Side-chain recognition between a nanobody and a DUF1508 protein

The target is a DUF1508 domain-containing protein from Flavobacteriaceae: MYKIERSNPGNVFNFLLLAEHGHTILKSNAFDSIEAVEKEIESVQVNALNMSRYERKTTPDGKFYFNLKNANGSILGKSQMYSSEAGMENGILAVKTNSNSKQIKLPF

The starting nanobody, numbered sequentially along its chain, is: QVQLVESGGGLAQAGGSLRLSCAASGRTSSISMMAWFRQPPGKEREFVAAGSVRTGRTYYADSVKGRFTISRDNAKNTVYLQMNSLKPEDTAVYYCAALVEGPSASPELKFYWGQGTQVTVSS

The predicted pose of the binder on its target:
């Protein structure tokens, strides 16, 4: 399920991709309209099935995260931090599994 | 600057259908989304359905999904709510709403509201 959030102050929007039980598995950049967020969700749906679009990262303190990218290398969304590589790989699989969800919750 | 007029409310039997209409006038070019909300007796106003003007995406509350359909006539600036398989719990005042948003730093989402139309579903 996708959830569109609105941040205060102003009309700043992003999406979360949620797995079952409501856990956030991907967070988008911020946009100035719901329409821009809708287009970004479409881009996630096109790219999430391609395993080459996942960029795996390690932080200096030994945590793991990933970015989902489009074909141009632009970041479509960023994962939470994971304490293990196995956790991060499960997060990638969760994005792949949940990316085609047609459920989008509006911020109102 | 945006005026909304609902119509099509009334009395229906459970299992029946109604079609609501909402005509928008004024500065309609700034509308990004058209929506329906409802206020059941003694309850807070709740979201029912919405349609994005530019993308055509539609959104539904879980309680109405599969029974209600939102549609839009761009030429007439009119949005519709087709309500099928009506239940007594669908009894409410139904409000049309128009979301006006843009790159502005406004601290709140700006909705324009219609006056509402009563829908009553008898068992």
């Amino acid at each position: 399920m996708y959830k569109i959030e609105r941040s205060n102050p102003g009309n700043v929007f992003n999406f979360l991709l949620l797995a079952e039980h409501g856990h956030t598995i991907l967070k988008s950049n911020a946009f100035d309209s719901i329409e821009a967020v809708e287009k970004e969700i479409e881009s996630v749906q096109v790219n999430a099935l391609n395993m080459s679009r996942y960029e795996r990262k390690t932080t200096p303190d030994g945590k793991f995260y990933f970015n989902l990218k489009n074909a141009n290398g632009s970041i479509l969304g960023k994962s939470q931090m994971y304490s293990s590589e196995a956790g991060m790989e499960n997060g990638i699989l969760a994005v792949k599994t949940n990316s085609n969800s047609k459920q989008i919750k509006l911020p109102f | 600057q945006v005026q909304l007029v609902e119509s099509g409310g009334g009395l229906a039997q459970a299992g029946g259908s109604l079609r609501l209409s909402c005509a928008a006038s004024g500065r309609t070019s700034s509308i990004s989304m058209m929506a329906w909300f409802r206020q059941p007796p003694g309850k807070e106003r709740e979201f029912v359905a919405a349609g994005s003007v530019r993308t055509g995406r539609t959104y539904y509350a879980d309680s109405v999904k599969g029974r209600f359909t939102i549609s839009r006539d761009n030429a007439k600036n009119t949005v519709y709510l087709q309500m099928n398989s009506l239940k007594p719990e669908d009894t409410a005042v139904y409000y049309c709403a128009a979301l006006v948003e843009g790159p502005s730093a406004s601290p709140e989402l700006k909705f324009y509201w219609g006056q509402g139309t009563q829908v009553t579903v008898s068992s």

Every structure and outcome described here is a computed prediction, untested by experiment.

1. The first mutant carries R54N in the binder's CDR2, where Arg54 lies against Glu35 of a target helix and forms a salt bridge with it. The mutant comes out ahead in the prediction and becomes the running best. Asn54 still rests on Glu35 and hydrogen-bonds to it through both side chain and backbone. The binder's Ser52 and Thr55 also gain contact with this glutamate, Thr55 with a backbone hydrogen bond. The shorter side chain probably lets the loop settle closer, repaying the lost charge pair.

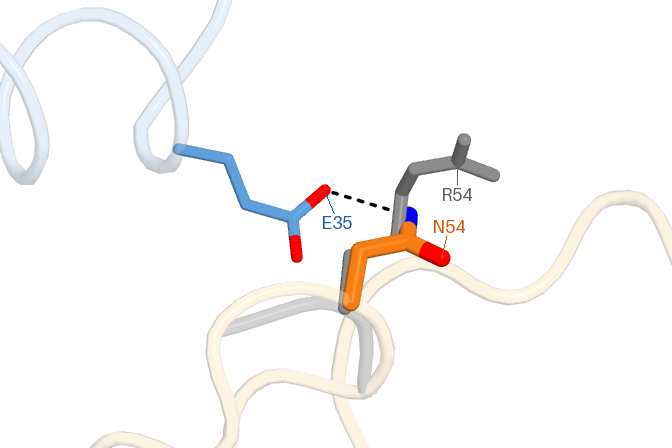
R54N beside target Glu35, with the old side chain in gray, the new one in orange and the target in blue. Here and below, any dashes link polar atoms that lie close in one sampled model; the text follows the consensus of the predictions, so the two can differ.

2. G102N and F111Y are made together in CDR3. Gly102 only grazes the target's Asn11, while Phe111 leans on the target's Phe108. The pair ranks far lower than the running best and is dropped. No reliable binding arrangement emerges. Lost glycine flexibility or a hydroxyl in a nonpolar contact could be responsible, but the two cannot be separated.

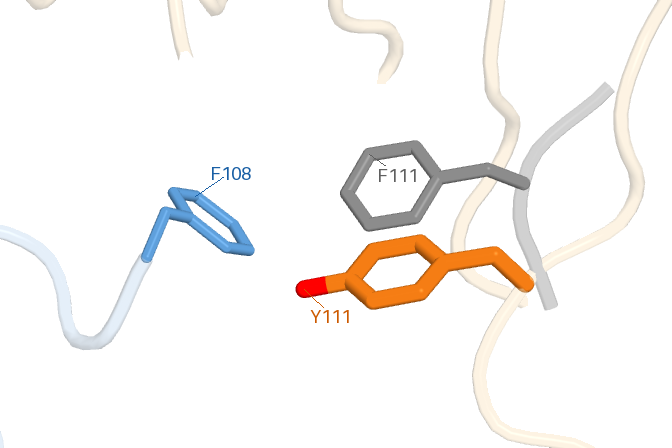
F111Y with target Phe108.

3. This mutant combines T58L in CDR2 with L109F in CDR3. Thr58 has no consistent partner, and Leu109 touches Arg6 and Phe13 on the target's strands. The predicted effect is positive, and both substitutions are carried forward. Leu58 likewise makes no lasting contact, whereas Phe109 keeps both partners and also reaches the target's Pro107 and Phe108. The binder's Glu101 gains contact with target Ile34, and the backbone of binder Glu108 hydrogen-bonds to Arg6. A small resettling of CDR3 may help, though neither substitution can be credited alone.

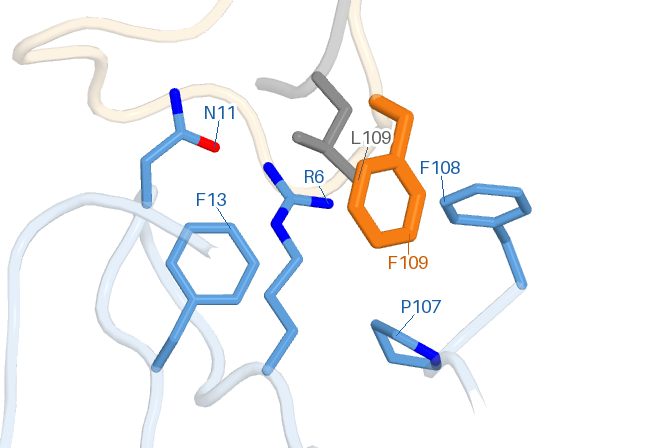
L109F among target Arg6, Asn11, Phe13, Pro107 and Phe108.

4. S52Y replaces a CDR2 serine that touches the target's Glu35 and hydrogen-bonds to its Glu38. The mutant comes out far behind in the prediction, so Ser52 stays. The complex can no longer be modelled with confidence, probably because a tyrosine ring is too large for a position so near the helix.

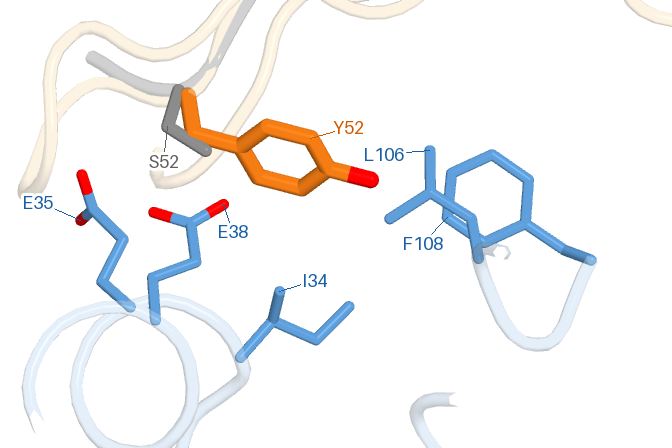
S52Y overlaid on the earlier pose, with target Ile34, Glu35 and Glu38.

5. Y59F removes the hydroxyl from a CDR2 tyrosine that hydrogen-bonds to target Glu38 and lies against that residue, Ile104 and Leu106. The predicted effect is strongly negative, and Tyr59 is retained. The mutant has no dependable placement on the target. Because the ring is preserved, the hydrogen bond to the carboxylate is the likeliest loss.

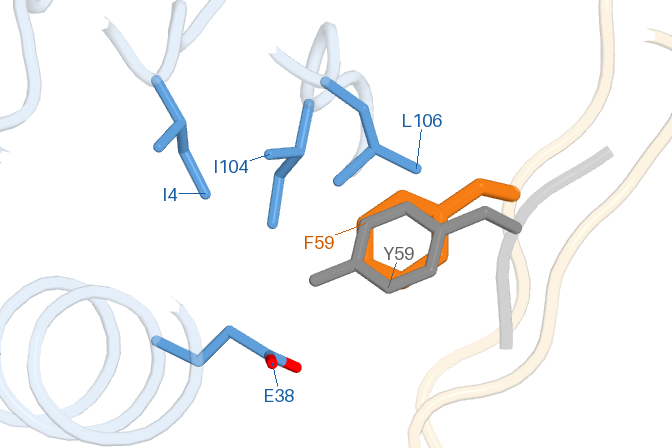
Y59F with target Ile4, Glu38, Ile104 and Leu106.

6. S52Y is now paired with R57Y, also in CDR2. Ser52 engages target Glu35 and Glu38, while Arg57 runs along target Glu38 and Ile104 and hydrogen-bonds to the backbone of Lys102. Ranking far lower, the mutant leaves the running best in place. Its binding geometry is unresolved. S52Y alone has a similar effect, so this says little about tyrosine at position 57.

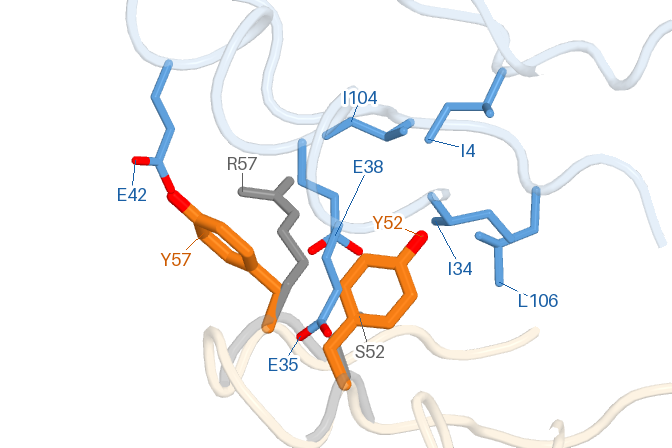
S52Y and R57Y overlaid on the earlier pose, with target Glu35, Glu38, Glu42 and Ile104.

7. R57F changes only that arginine, with its contacts to target Glu38, Ile104 and the Lys102 backbone. The mutant ranks higher and takes over as the running best. Phe57 gives up the hydrogen bond but covers the target's Glu38, Ile41, Glu42 and Ile104. Nearby, the binder's Ser52 loses touch with Glu35, and Asn54 and Thr55 lose their backbone bonds to it. The site is acidic, yet the isoleucines and the methylene groups of the glutamates offer a nonpolar surface, which plausibly suits a ring better than a flexible cation.

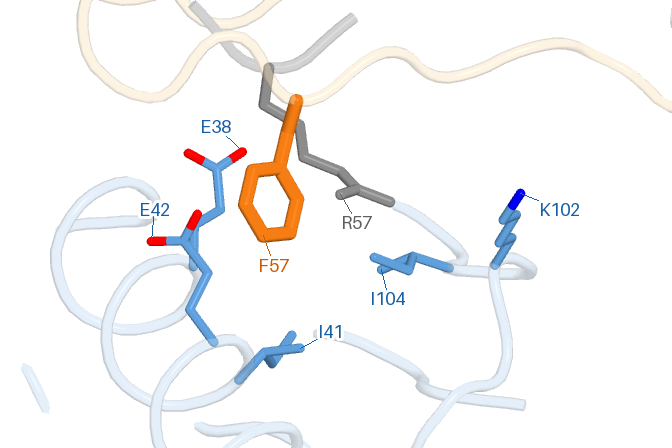
R57F among target Glu38, Ile41, Glu42, Lys102 and Ile104.

8. L99W enlarges a CDR3 leucine that just brushes the target's Ile34 and Phe108. It comes out behind in the prediction and is not kept. Trp99 does rest on Phe108, and binder Glu101 picks up target Ser33. However, the backbone bond from binder Gly102 to target Asn11 disappears, as does the contact between binder Phe109 and target Pro107. The bulky indole may win its place by displacing the rest of the loop.

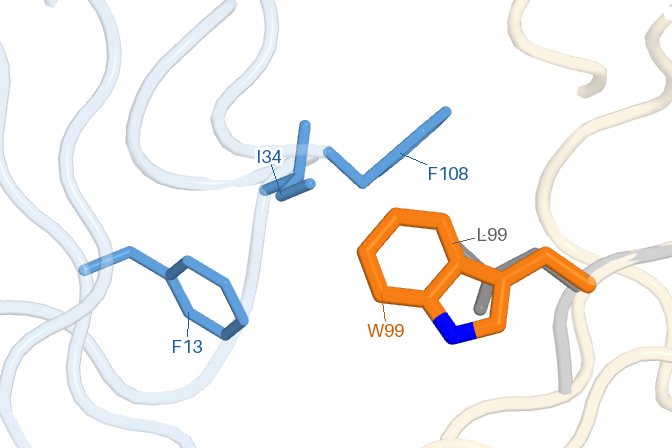
L99W with target Phe13, Ile34 and Phe108.

9. F109S puts a small polar residue in place of the CDR3 ring that meets target Arg6, Phe13, Pro107 and Phe108. The predicted effect is roughly neutral, and the running best keeps Phe109. Ser109 scarcely reaches Arg6, and binder Gly102 loses its bond to target Asn11, while binder Glu101 gains contact with target Ser33 and a hydrogen bond to the Ile34 backbone. These gains may compensate. The ring appears dispensable here, which cautions against attributing the advance of mutant 3 to L109F.

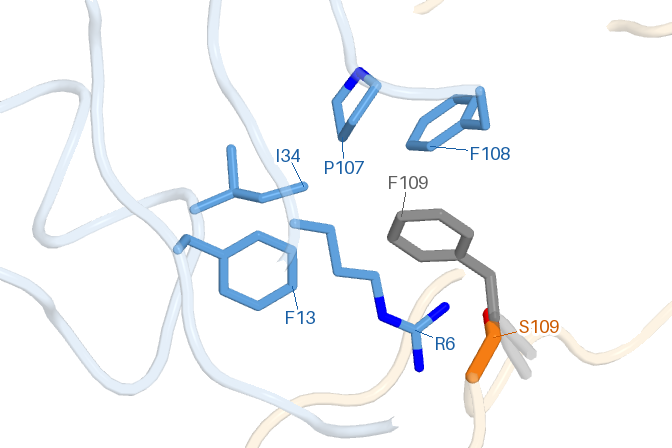
F109S with target Arg6, Phe13, Pro107 and Phe108.

10. S106Y alters a CDR3 serine whose backbone hydrogen-bonds to the target's Arg6. The mutant ranks about level with the running best and is not adopted. Tyr106 finds no regular partner, suggesting that the ring adds nothing and that the backbone bond is worth little alone.

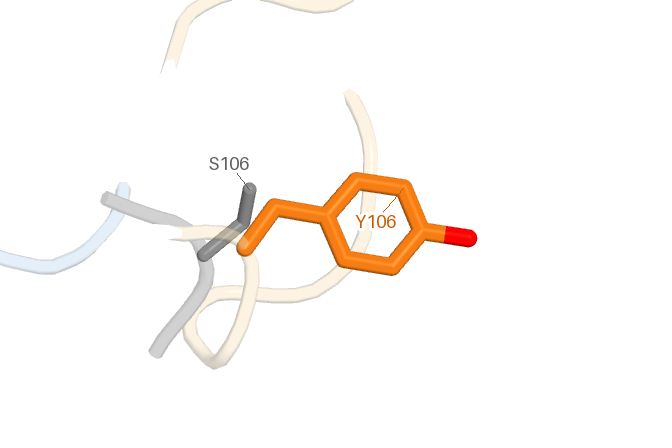
S106Y in the binder.

11. S106L places an aliphatic side chain at the same position, where serine makes the backbone bond to target Arg6. It comes out about even in the prediction, and Ser106 remains. Leu106 merely skims the target's Pro9 and Gly10. Tolerance of both tyrosine and leucine points to a position on the rim of the interface.

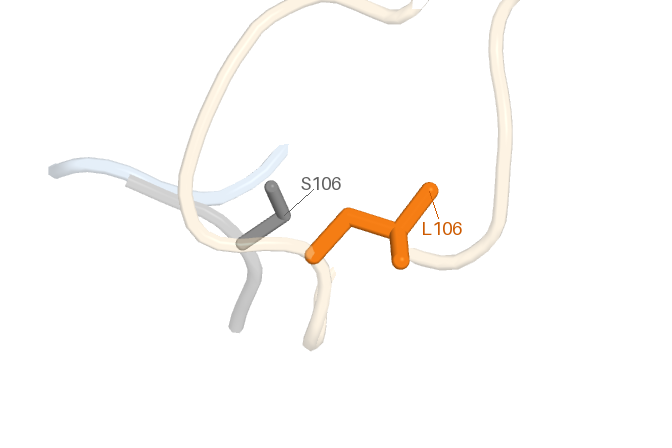
S106L in the binder.

12. F57Q in CDR2 is combined with E101H in CDR3. Phe57 spans target Glu38, Ile41, Glu42 and Ile104, whereas Glu101 has only glancing contact with target Asn11 and Ile34. With a large negative predicted effect, the pair is discarded. No convincing complex is obtained. Loss of the ring is a reasonable suspect given its broader contact, but a role for the histidine cannot be excluded.

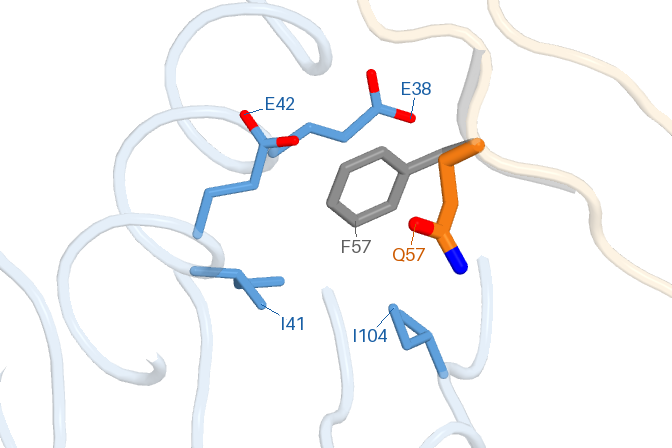
F57Q overlaid on the earlier pose, with target Glu38, Ile41, Glu42 and Ile104.

13. S52Y is made alone in the design that now carries Phe57, where Ser52 hydrogen-bonds to target Glu38. Once more it ranks far lower and is set aside. The nanobody cannot be placed with any certainty, so the apparent lack of room at position 52 persists whether residue 57 is arginine or phenylalanine.

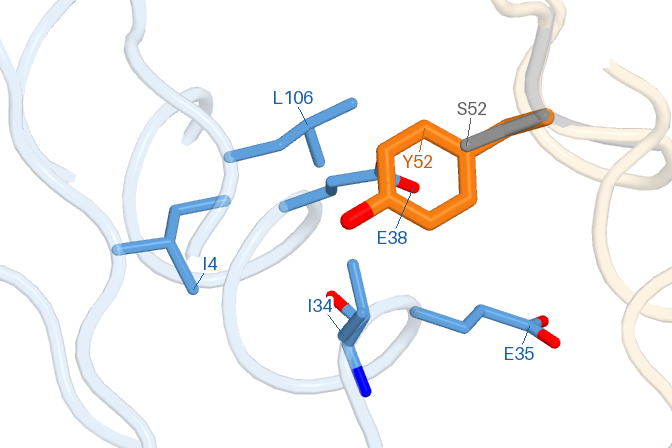
S52Y overlaid on the earlier pose, with target Ile4, Ile34, Glu35, Glu38 and Leu106.

14. S52N and Y59D exchange two CDR2 residues that hydrogen-bond to target Glu38, with Tyr59 also touching target Ile104 and Leu106. In the prediction this mutant falls far behind, and neither substitution is kept. Its position on the target is undetermined. Aspartate would bring negative charge toward Glu38 while removing a ring and a donor, and asparagine may fit poorly in the serine's space, but their shares are unknown.

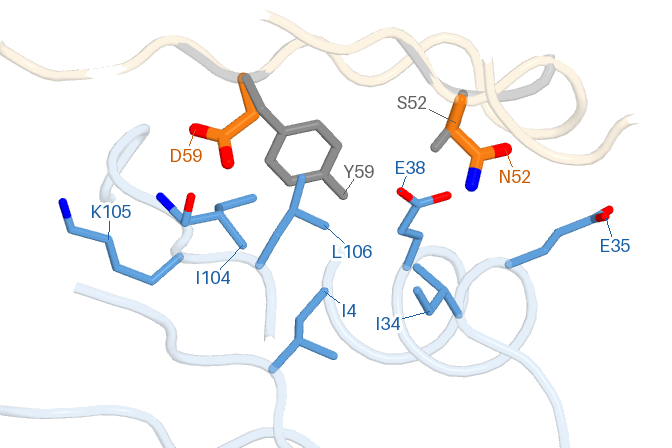
S52N and Y59D overlaid on the earlier pose, with target Glu35, Glu38, Ile104 and Leu106.

15. A105V adds branching to a CDR3 alanine that lightly touches the target's Pro9 and Gly10. The ranking is essentially unchanged, and Ala105 stays. Val105 only grazes Gly10, so the extra carbon atoms probably find little surface to bury.

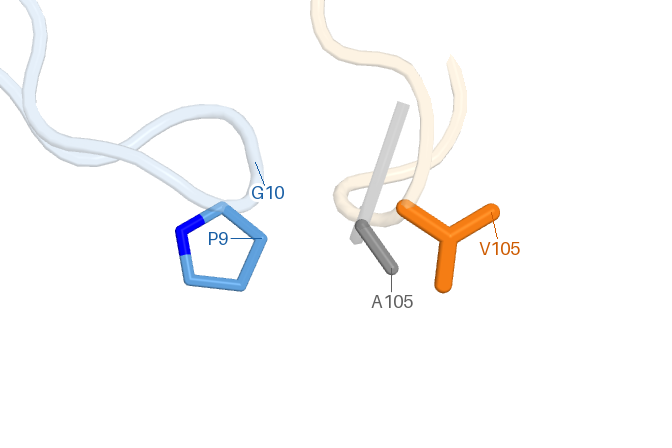
A105V with target Pro9 and Gly10.

16. F111I exchanges the CDR3 phenylalanine resting on target Phe108 for a branched aliphatic residue. The predicted effect is negative, and Phe111 is retained. Ile111 makes no sustained contact, and binder Phe109 also parts from the target's Pro107 and Phe108, although binder Glu101 gains a hydrogen bond to the backbone of target Ile34. Hydrophobicity alone seems insufficient, with the reach and flat face of the phenyl ring probably helping to hold the target's tail.

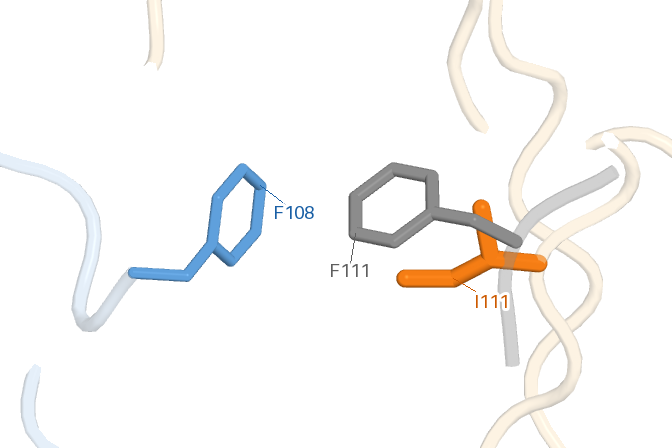
F111I with target Phe108.

The best design overall is mutant 7, which carries R54N, R57F, T58L and L109F. It ranks far higher than the starting nanobody, and its interface is predicted with moderate confidence.

Its sequence is: QVQLVESGGGLAQAGGSLRLSCAASGRTSSISMMAWFRQPPGKEREFVAAGSVNTGFLYYADSVKGRFTISRDNAKNTVYLQMNSLKPEDTAVYYCAALVEGPSASPEFKFYWGQGTQVTVSS

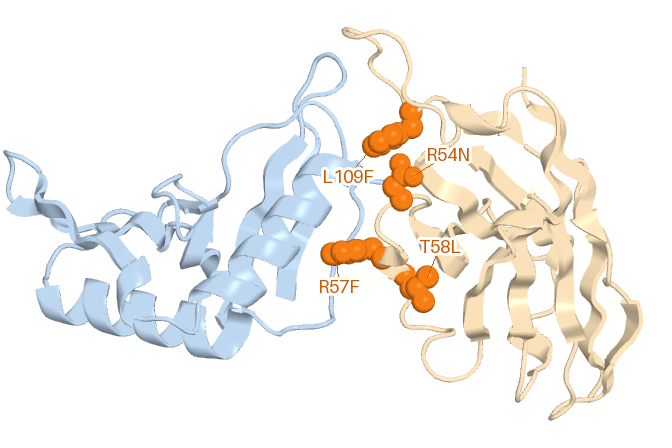
The final complex, with the target in pale blue, the binder in pale orange and the side chains that differ from the start as orange spheres.

The predictions favor a binder whose CDR2 surrounds the target's Glu38 with neutral hydrogen-bond donors, here Ser52, Thr55 and Tyr59. Binder position 52 appears to need a small side chain, and position 59 its tyrosine hydroxyl. Acidic as the helix is, arginine is not preferred at either 54 or 57. Asparagine at 54 does better against target Glu35, and phenylalanine at 57 does better across the patch around target Ile41 and Ile104.

The other modelled anchor is the target's hydrophobic tail. Its Phe108 is met by the binder's Met33, Phe37, Phe47 and Phe111, with Met33 and Phe47 also covering target Leu106. Of these binder positions only 111 is varied, and there phenylalanine is preferred to isoleucine. Binder positions 105, 106 and 109 tolerate the replacements examined. The changes to avoid, as far as predicted binding goes, are bulky aromatics at 52 or 99, removal of the hydroxyl at 59, and loss of the ring at 111.